Interviewer: The target is a cupin domain protein from Flavobacteriaceae.

Target sequence: MISRKLIYISIVMANVVGCSGTSHLKQQETIFPKGTEITNDHFTGTAWLNMLAPPDGLNTMYAGLVTFEPGARTNWHSHPAGQILIVTQGEGYYQEEGEPKRILRNGETIKCMPNVKHWHGATPNSAVAHIAISDRHQGPAQWYDPVTDNEFLN

Starting binder sequence: SDAERYRLEVIGTLQQQGIDKPEDALKVMKQYLEKVKDIPDAAEFFRELIEEFESLPQAGKEEMLRRMLQ

In silico complex, binder last:
């Protein structure tokens, strides 16, 4: 009894539960801003990068938040040291070469193994944001062709 | 320093986006200049970086980009 009212009150210290498009547990904005628009031909559609943790000479790992509008996605690419994707908002596609396309939803994680050719991005109807963690110690990512509309939709 | 912080950040941005062409790197450098325009030492760093980059012929731009991404 008390818990339901206290839960709503503690979420809304000023009686603003779910106001302005927020929901009960988390309609908050993400803890990171979207960052700067990506403007190169390794991406289809509109996407943004927020470089959360850059590499340096001592720690070659780097982490960026990538946000994709519906329809947006990377080209096919691979990472010599692999990559981790952690979906933080929405849902998106992930596909390895030769494998079926998968949907990854908020809270899901994928660990892409070294040199596995893959792509990731939004779905036709949903935006997605994910933290991409990579490591440059084995060299740069390799980038290939864009993901065609047929590959993306089917 | 702020300049050093943003220097590392632009390198990470180029890596994350897979930038391998000078024209795409220049776009990112200009985005960073706009981002830090109110931070004097960082803005000065990016102005100088962009001037140096733009002054080079294509092969020099490619070599400078390669060195930045090392």
């Amino acid at each position: 009894m008390i818990s339901r009212k206290l839960i709503y009150i503690s979420i809304v210290m000023a009686n603003v539960v779910g106001c302005s498009g927020t929901s009960h547990l988390k309609q908050q904005e993400t803890i990171f801003p979207k960052g700067t628009e990506i403007t190169n031909d390794h991406f289809t559609g509109t996407a943004w990068l927020n470089m959360l943790a850059p590499p340096d000479g001592l720690n070659t790992m780097y982490a960026g938040l990538v946000t994709f509008e519906p329809g947006a996605r990377t080209n096919w690419h691979s990472h010599p040291a692999g990559q981790i994707l952690i979906v933080t908002q929405g849902e998106g596609y992930y596909q390895e070469e030769g494998e079926p396309k998968r949907i990854l939803r908020n809270g899901e994680t994928i660990k892409c193994m070294p040199n596995v050719k893959h792509w990731h991005g939004a779905t036709p109807n949903s935006a997605v944001a994910h933290i991409a963690i990579s490591d440059r110690h084995q060299g740069p990512a390799q980038w290939y062709d864009p993901v065609t509309d047929n590959e993306f939709l089917n | 320093s702020d300049a050093e912080r943003y220097r590392l950040e632009v390198i990470g941005t180029l890596q994350q986006q897979g930038i391998d062409k000078p024209e795409d790197a220049l776009k990112v450098m200009k985005q960073y200049l706009e981002k830090v325009k109110d931070i004097p030492d960082a803005a000065e760093f990016f102005r100088e970086l962009i001037e140096e980059f733009e002054s080079l012929p294509q092969a020099g731009k490619e070599e400078m980009l390669r060195r930045m991404l090392q």

Designer: Every structure and every change in binding described here is computed, not measured.

Interviewer: The first trial changes the binder by Leu8Ile + Gln17Arg + Asp24Leu. Leu8 rests on target Pro54 and Asp56, and Asp24 on target Asn40. Gln17 packs against target Ile38 and Leu49 and hydrogen-bonds to Asn40 and His42. What happens?

Designer: The variant is predicted to bind far worse, and the model cannot place it reliably. A long, charged arginine may not fit where glutamine does, but any of the three substitutions could be responsible. The starting design remains the reference.

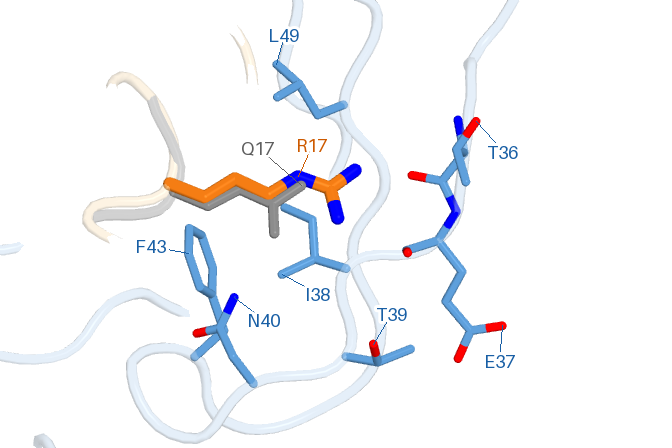
Gln17Arg overlaid on the reference pose near target Ile38, Asn40 and Leu49, with the old side chain gray, the new one orange and the target's residues blue. In every panel, a dashed line is a polar contact in that particular model; the text follows the consensus of the predictions, so the two can differ.

Interviewer: Next is Gln16Glu + Gly18Ser + Asp24Glu. Gln16 lies against target Leu49, Met51 and Tyr62 and hydrogen-bonds to the Gly64 backbone. Gly18's backbone bonds to target His42, and Asp24 sits near the like charge of target Asp41.

Designer: Predicted affinity is much lower, with no dependable binding geometry. Burying a charge among hydrophobic residues could be costly, as could adding a side chain at the loop glycine.

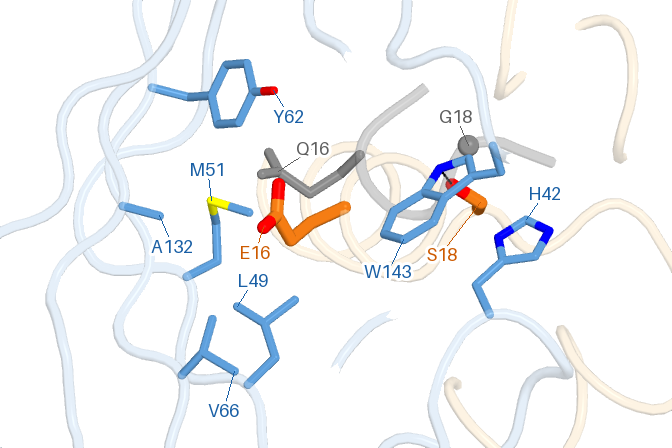
Gln16Glu and Gly18Ser with target His42, Leu49, Met51 and Tyr62.

Interviewer: What about Thr13Tyr + Gly18Leu? Thr13, in the first helix, touches target Leu49, and Gly18 has its backbone bond to target His42.

Designer: The pair is predicted to be strongly deleterious, and the binder's placement becomes uncertain. Both substitutions add considerable bulk, so crowding at either site is plausible.

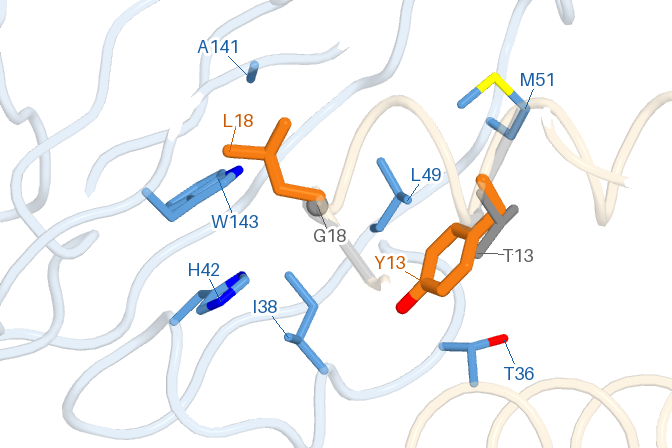
Gly18Leu and Thr13Tyr overlaid on the reference pose near target His42, Leu49 and Trp143.

Interviewer: Then Leu8Ile + Lys21Ser. Leu8 spans target Pro54 and Asp56, while Lys21 forms a salt bridge with target Asp41.

Designer: Predicted binding is reduced. Ile8 keeps only Pro54, Ser21 has no lasting partner, and binder Gln16 loses its bond to target Gly64. The lost packing and the lost salt bridge may both contribute.

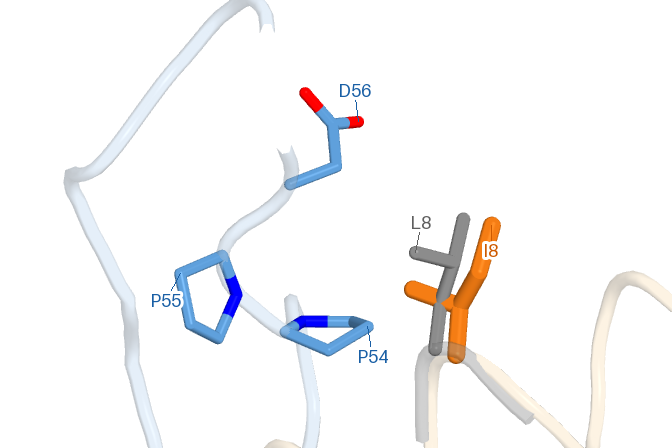
Leu8Ile beside target Pro54, Pro55 and Asp56.

Interviewer: How does Gln16Met fare? The glutamine sits among target Leu49, Met51 and Tyr62, bonded to the Gly64 backbone.

Designer: It is predicted to bind better and becomes the reference. Met16 keeps those neighbors and packs against Gly64 in place of the hydrogen bond. A flexible, nonpolar side chain probably suits this hydrophobic patch better than an amide, which must shed water to enter. The gain comes even though binder Gln70 loses a backbone bond to target Arg136.

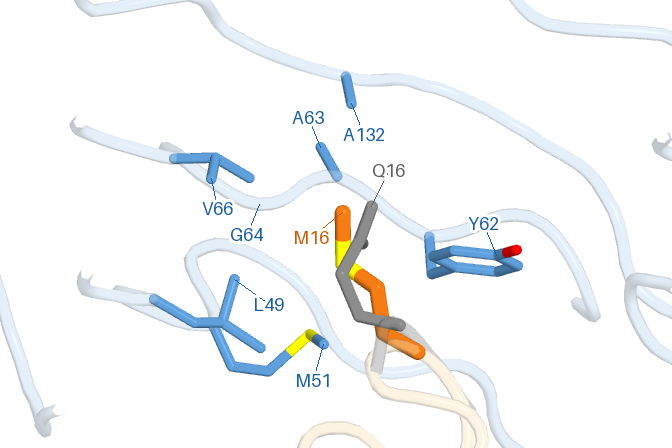
Gln16Met among target Leu49, Met51, Tyr62 and Gly64.

Interviewer: On that background comes Leu8Asn + Glu9Ala. Leu8 contacts target Pro54 and Asp56, and Glu9 leans on target Met51.

Designer: The model makes this one less likely to bind. Asn8 retains only Pro54, and Ala9 just grazes Met51 and Pro54. Binder Gln15 gains a hydrogen bond to target Arg136, but that apparently cannot repay the thinner packing.

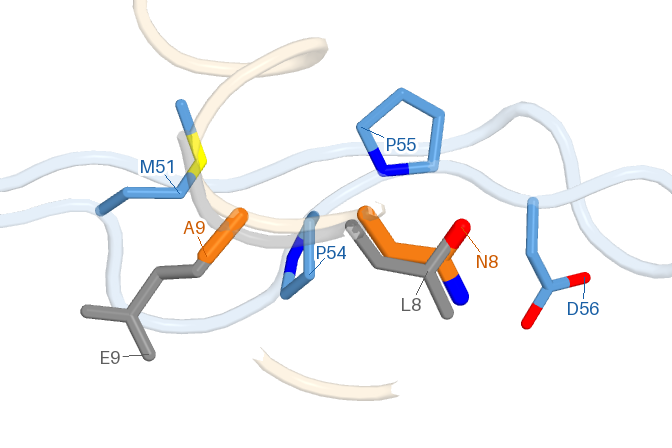
Leu8Asn and Glu9Ala facing target Met51, Pro54 and Asp56.

Interviewer: And Leu8Met alone, at that same contact with target Pro54 and Asp56?

Designer: Predicted affinity is lower. Methionine touches Pro54 but loses Asp56, just as isoleucine and asparagine do. That suggests leucine's particular shape matters here, beyond being hydrophobic.

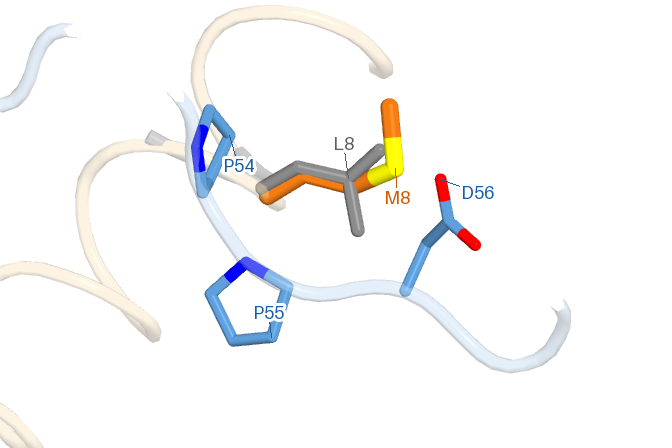
Leu8Met next to target Pro54, Pro55 and Asp56.

Interviewer: Now Gly18Pro + Ile19Arg, in the loop after the first helix. Gly18 bonds through its backbone to target His42, and Ile19 rests on target Asn40.

Designer: Predicted binding drops sharply, and no trustworthy complex emerges. Proline restricts the backbone and lacks an amide hydrogen, so it may distort the loop. Every Gly18 replacement so far fares badly, though always alongside other substitutions.

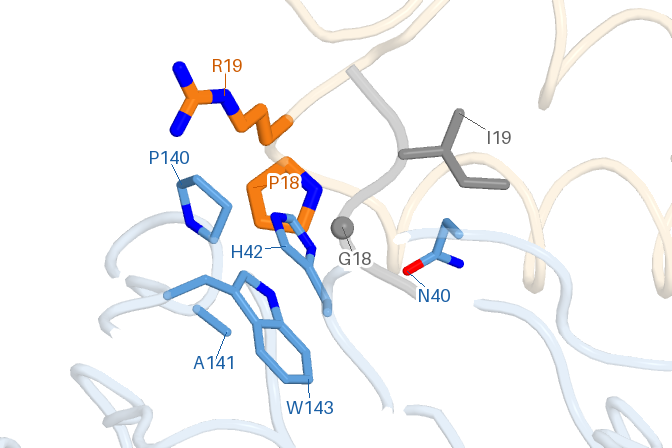
Gly18Pro and Ile19Arg overlaid on the reference pose near target Asn40, His42 and Trp143.

Interviewer: What does Asp20Glu do? Asp20 only brushes target His42.

Designer: It is predicted to be neutral, so the reference stays. Glu20 finds no consistent partner, while binder Gln31 adds packing on target Glu37. Lengthening a marginal side chain without changing its charge seems to matter little here.

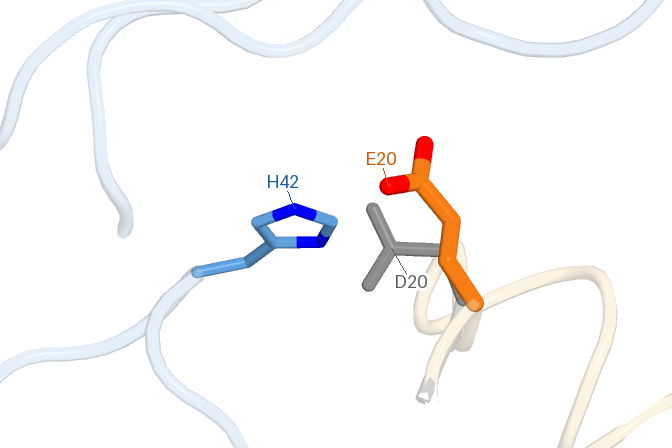
Asp20Glu near target His42.

Interviewer: And Lys37Glu, at a binder loop residue with no regular target contact?

Designer: Predicted binding is essentially unchanged, and the substitution is not kept. The glutamate also stays clear of the target, which probably explains why reversing the charge is tolerated.

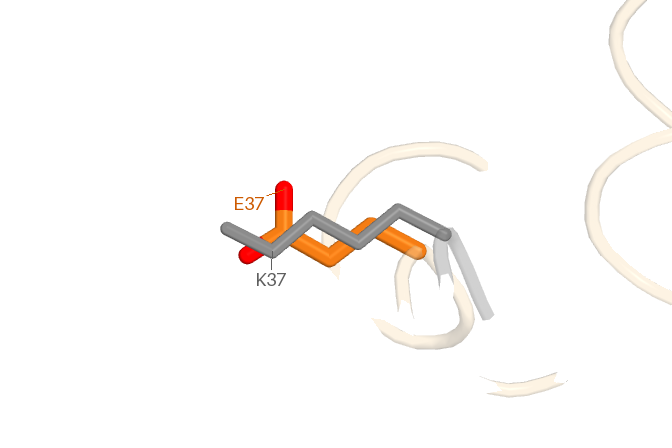
Lys37Glu, with no target residue close enough to draw.

Interviewer: Next, Glu9Leu + Gln31Asn. Glu9 packs against target Met51. Gln31, in the second helix, lies on target Thr36 and hydrogen-bonds to the Glu37 backbone.

Designer: This is predicted to bind much worse, and the binder shifts position. Leu9 contacts Met51 and Pro54, but Asn31 hardly reaches Thr36 and loses the hydrogen bond. Binder Thr13 also leaves target Leu49. The shorter amide may give up an anchor, though Leu9 could also drive the movement.

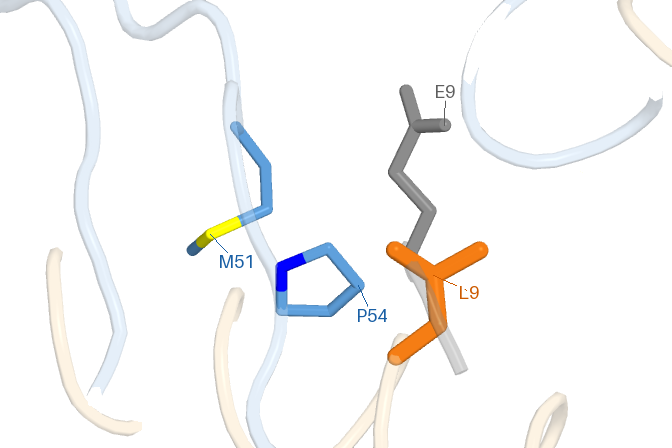
Glu9Leu with target Met51 and Pro54.

Interviewer: Then Ile19Leu + Tyr32Ala + Leu69Ala. Ile19 touches target Asn40, Tyr32 sits on target Thr36, and Leu69 skims target Arg136.

Designer: By the model it is far less likely to bind, and its position on the target is unresolved. Trimming two large side chains to alanine could remove interface packing or loosen the binder's own fold. The individual effects cannot be separated.

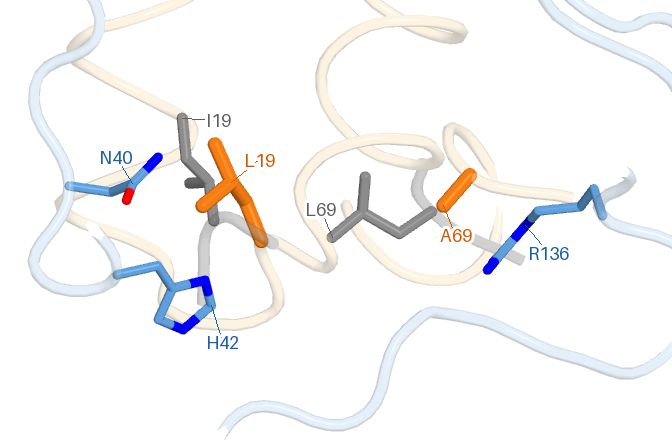
Ile19Leu and Leu69Ala with target Asn40, His42 and Arg136.

Interviewer: What about Gln15Tyr + Asp24Ser + Lys27His? Gln15 lies along target Arg136, Asp24 rests on target Asn40, and Lys27 is just within reach of target Thr39.

Designer: The combination is predicted to be deleterious. Tyr15 spreads across target Tyr62, Arg136 and Pro140, and His27 hydrogen-bonds to Thr39, but Ser24 and binder Ile19 draw away from Asn40. Gains in one region may come at the expense of fit in another.

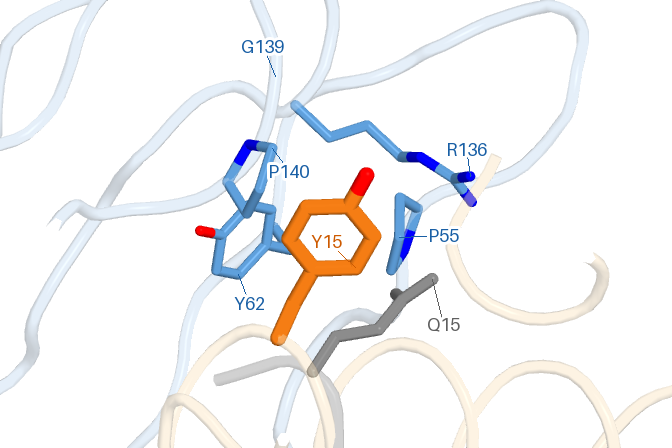
Gln15Tyr among target Tyr62, Arg136 and Pro140.

Interviewer: Now Asp20Glu + Asp24Ser + Glu34Lys. Asp20 lightly touches target His42, Asp24 packs on target Asn40, and Glu34 has no stable target contact.

Designer: Predicted binding is improved, and this becomes the reference. Glu20 bonds through its backbone to target Asp41, while Ser24 packs on target Thr39 and hydrogen-bonds to Asp41. Lys34 stays off the interface. Binder Gln17 trades its contacts with target Asn40, His42 and Leu49 for a bond to the Thr39 backbone.

A small hydroxyl plausibly suits Asp41 better than another carboxylate. Still, Asp20Glu alone is neutral and Asp24Ser also appears in the preceding, deleterious trial, so the credit belongs to the combination.

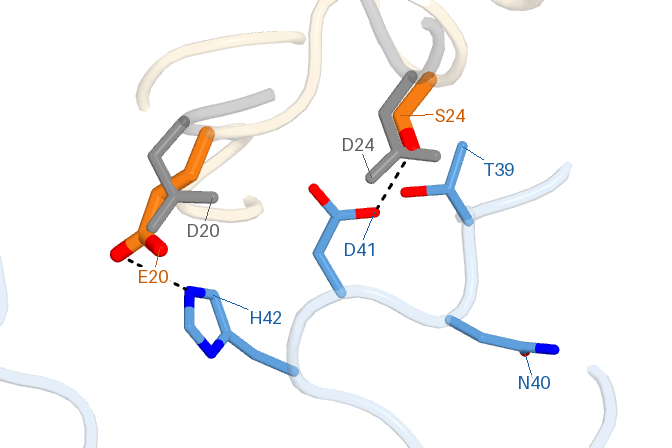
Asp24Ser and Asp20Glu along target Thr39, Asn40, Asp41 and His42.

Interviewer: How about Lys30Glu? Lys30 is in the second helix and has no persistent target partner.

Designer: Predicted affinity falls. Glu30 has no partner either, so direct contacts do not explain it. Binder Ser24 loses its bond to target Asp41, although binder Lys21 gains a salt bridge there and Gln17 bonds to target Asn40. Extra negative charge might be unwelcome facing this acidic loop.

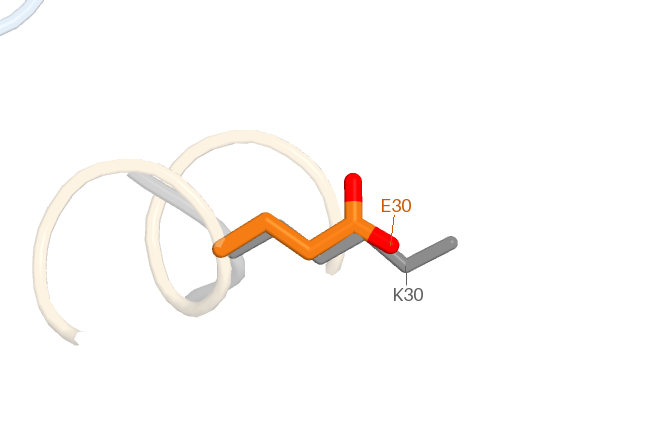
Lys30Glu, with no target residue near enough to show.

Interviewer: Next is Glu9Asp + Tyr32Phe. Glu9 rests on target Met51, and Tyr32 on target Thr36.

Designer: Predicted binding is greatly reduced, and the binder sits differently. Phe32 still packs on Thr36, but Asp9 scarcely touches Met51 and Pro54, and binder Ser24 loses target Thr39 and Asp41. Aspartate offers less reach and favors helices less than glutamate, though the missing tyrosine hydroxyl could also matter.

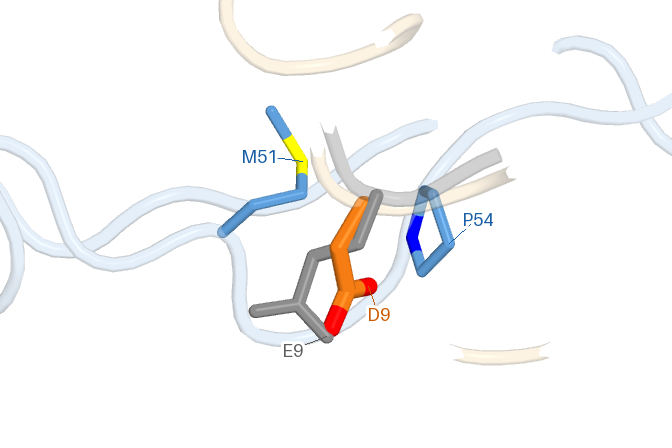
Glu9Asp beside target Met51 and Pro54.

Interviewer: What of Ile19Val + Leu49Met? Ile19 now packs on target Thr39, while the binder's own Leu49, in the third helix, has no regular target contact.

Designer: The pair is predicted to be beneficial and becomes the reference. Val19 only brushes target Thr39 and Asp41, and Met49 stays away from the target. Binder Gln17, however, gains another hydrogen bond to Thr39 and packs on target Phe43. The smaller valine may let the loop settle closer, or methionine may adjust the binder's internal packing.

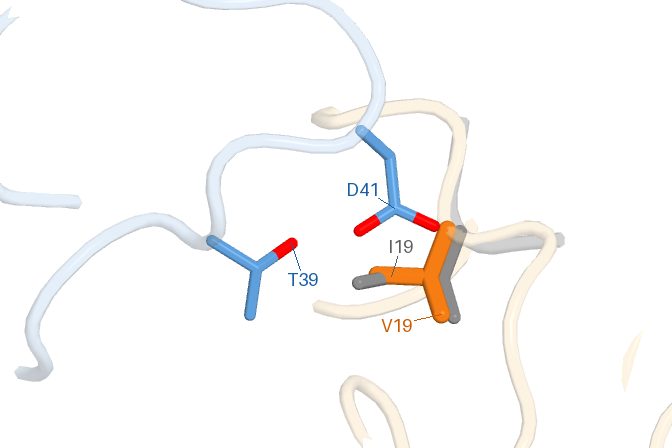
Ile19Val near target Thr39 and Asp41.

Interviewer: And Gln15Leu, where the glutamine lies against target Arg136?

Designer: It is predicted to bind worse. Leu15 keeps Arg136 and adds target Tyr62, but binder Gln17 moves toward target Asn40, losing Phe43 and its bonds to Thr39. The new hydrophobic contact seems to disturb a better arrangement nearby.

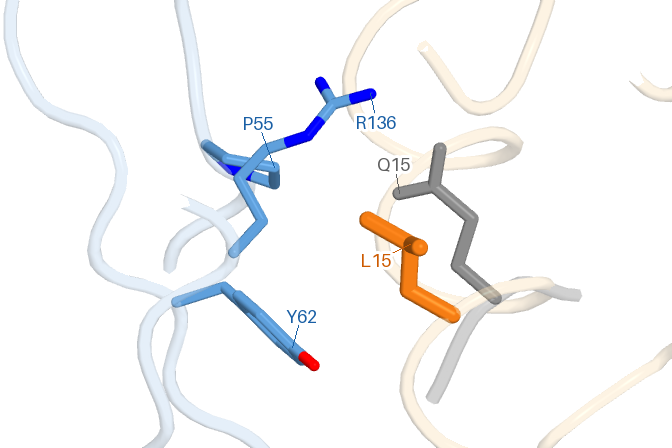
Gln15Leu with target Pro55, Tyr62 and Arg136.

Interviewer: What about Gln15Val, at the same contact with target Arg136?

Designer: Predicted affinity is lower here too. Val15 touches target Tyr62 but not Arg136, and binder Gln17 again gives up target Thr39 and Phe43. Tyrosine, leucine and valine all engage Tyr62 in variants that fare worse, suggesting this position is better left to glutamine.

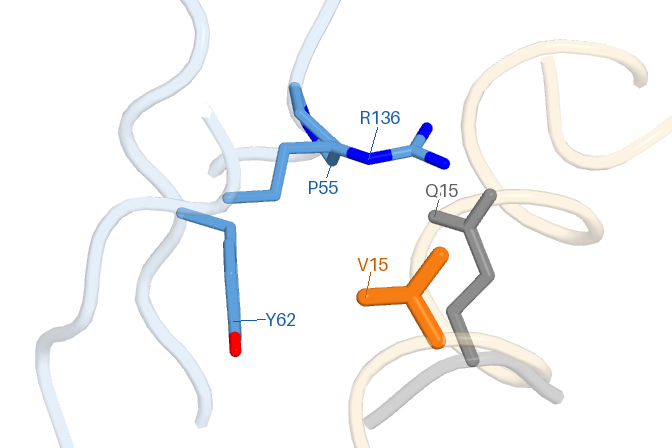
Gln15Val with target Pro55, Tyr62 and Arg136.

Interviewer: Which design is best overall?

Designer: The one carrying Gln16Met + Ile19Val + Asp20Glu + Asp24Ser + Glu34Lys + Leu49Met. It is predicted to bind far better than the start, and its interface is modelled with confidence.

Final binder sequence: SDAERYRLEVIGTLQMQGVEKPESALKVMKQYLKKVKDIPDAAEFFREMIEEFESLPQAGKEEMLRRMLQ

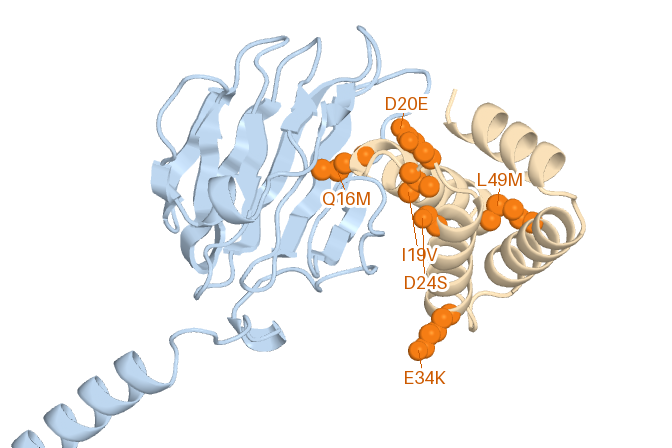
The whole final complex, with the target pale blue, the binder pale orange and the side chains that differ from the start as orange spheres.

Interviewer: So what does this target want from a binder?

Designer: The predictions favor nonpolar packing on its strands and polar contacts along its loop from Thr36 to Phe43. In the binder's first helix, that means a flexible hydrophobic residue, Met16, against target Leu49, Met51, Tyr62 and Gly64. Around it, Leu8 spans target Pro54 and Asp56, Glu9 reaches Pro54, a compact Thr13 meets Leu49, and Gln15 lies along Arg136.

Facing the target loop, they favor the amide of Gln17, bonded to Thr39 and packed on Ile38 and Phe43. The binder's Gly18, Glu20 and Lys21 supply backbone bonds to target His42 and Asp41, with a modest Val19 among them. In the second helix, a small Ser24 bonds to target Asp41, while Gln31 and Tyr32 cover target Thr36 and Gln31 bonds to the Glu37 backbone.

Single substitutions argue against methionine at binder position 8, leucine or valine at 15, and glutamate at 30. Less certainly, since the evidence comes from combinations, the predictions disfavor replacing Gly18, putting charge at 16 or 17, adding bulk at 13, and shortening 9, 31 or 32. An added contact appears worthwhile only if the rest of the interface keeps its fit.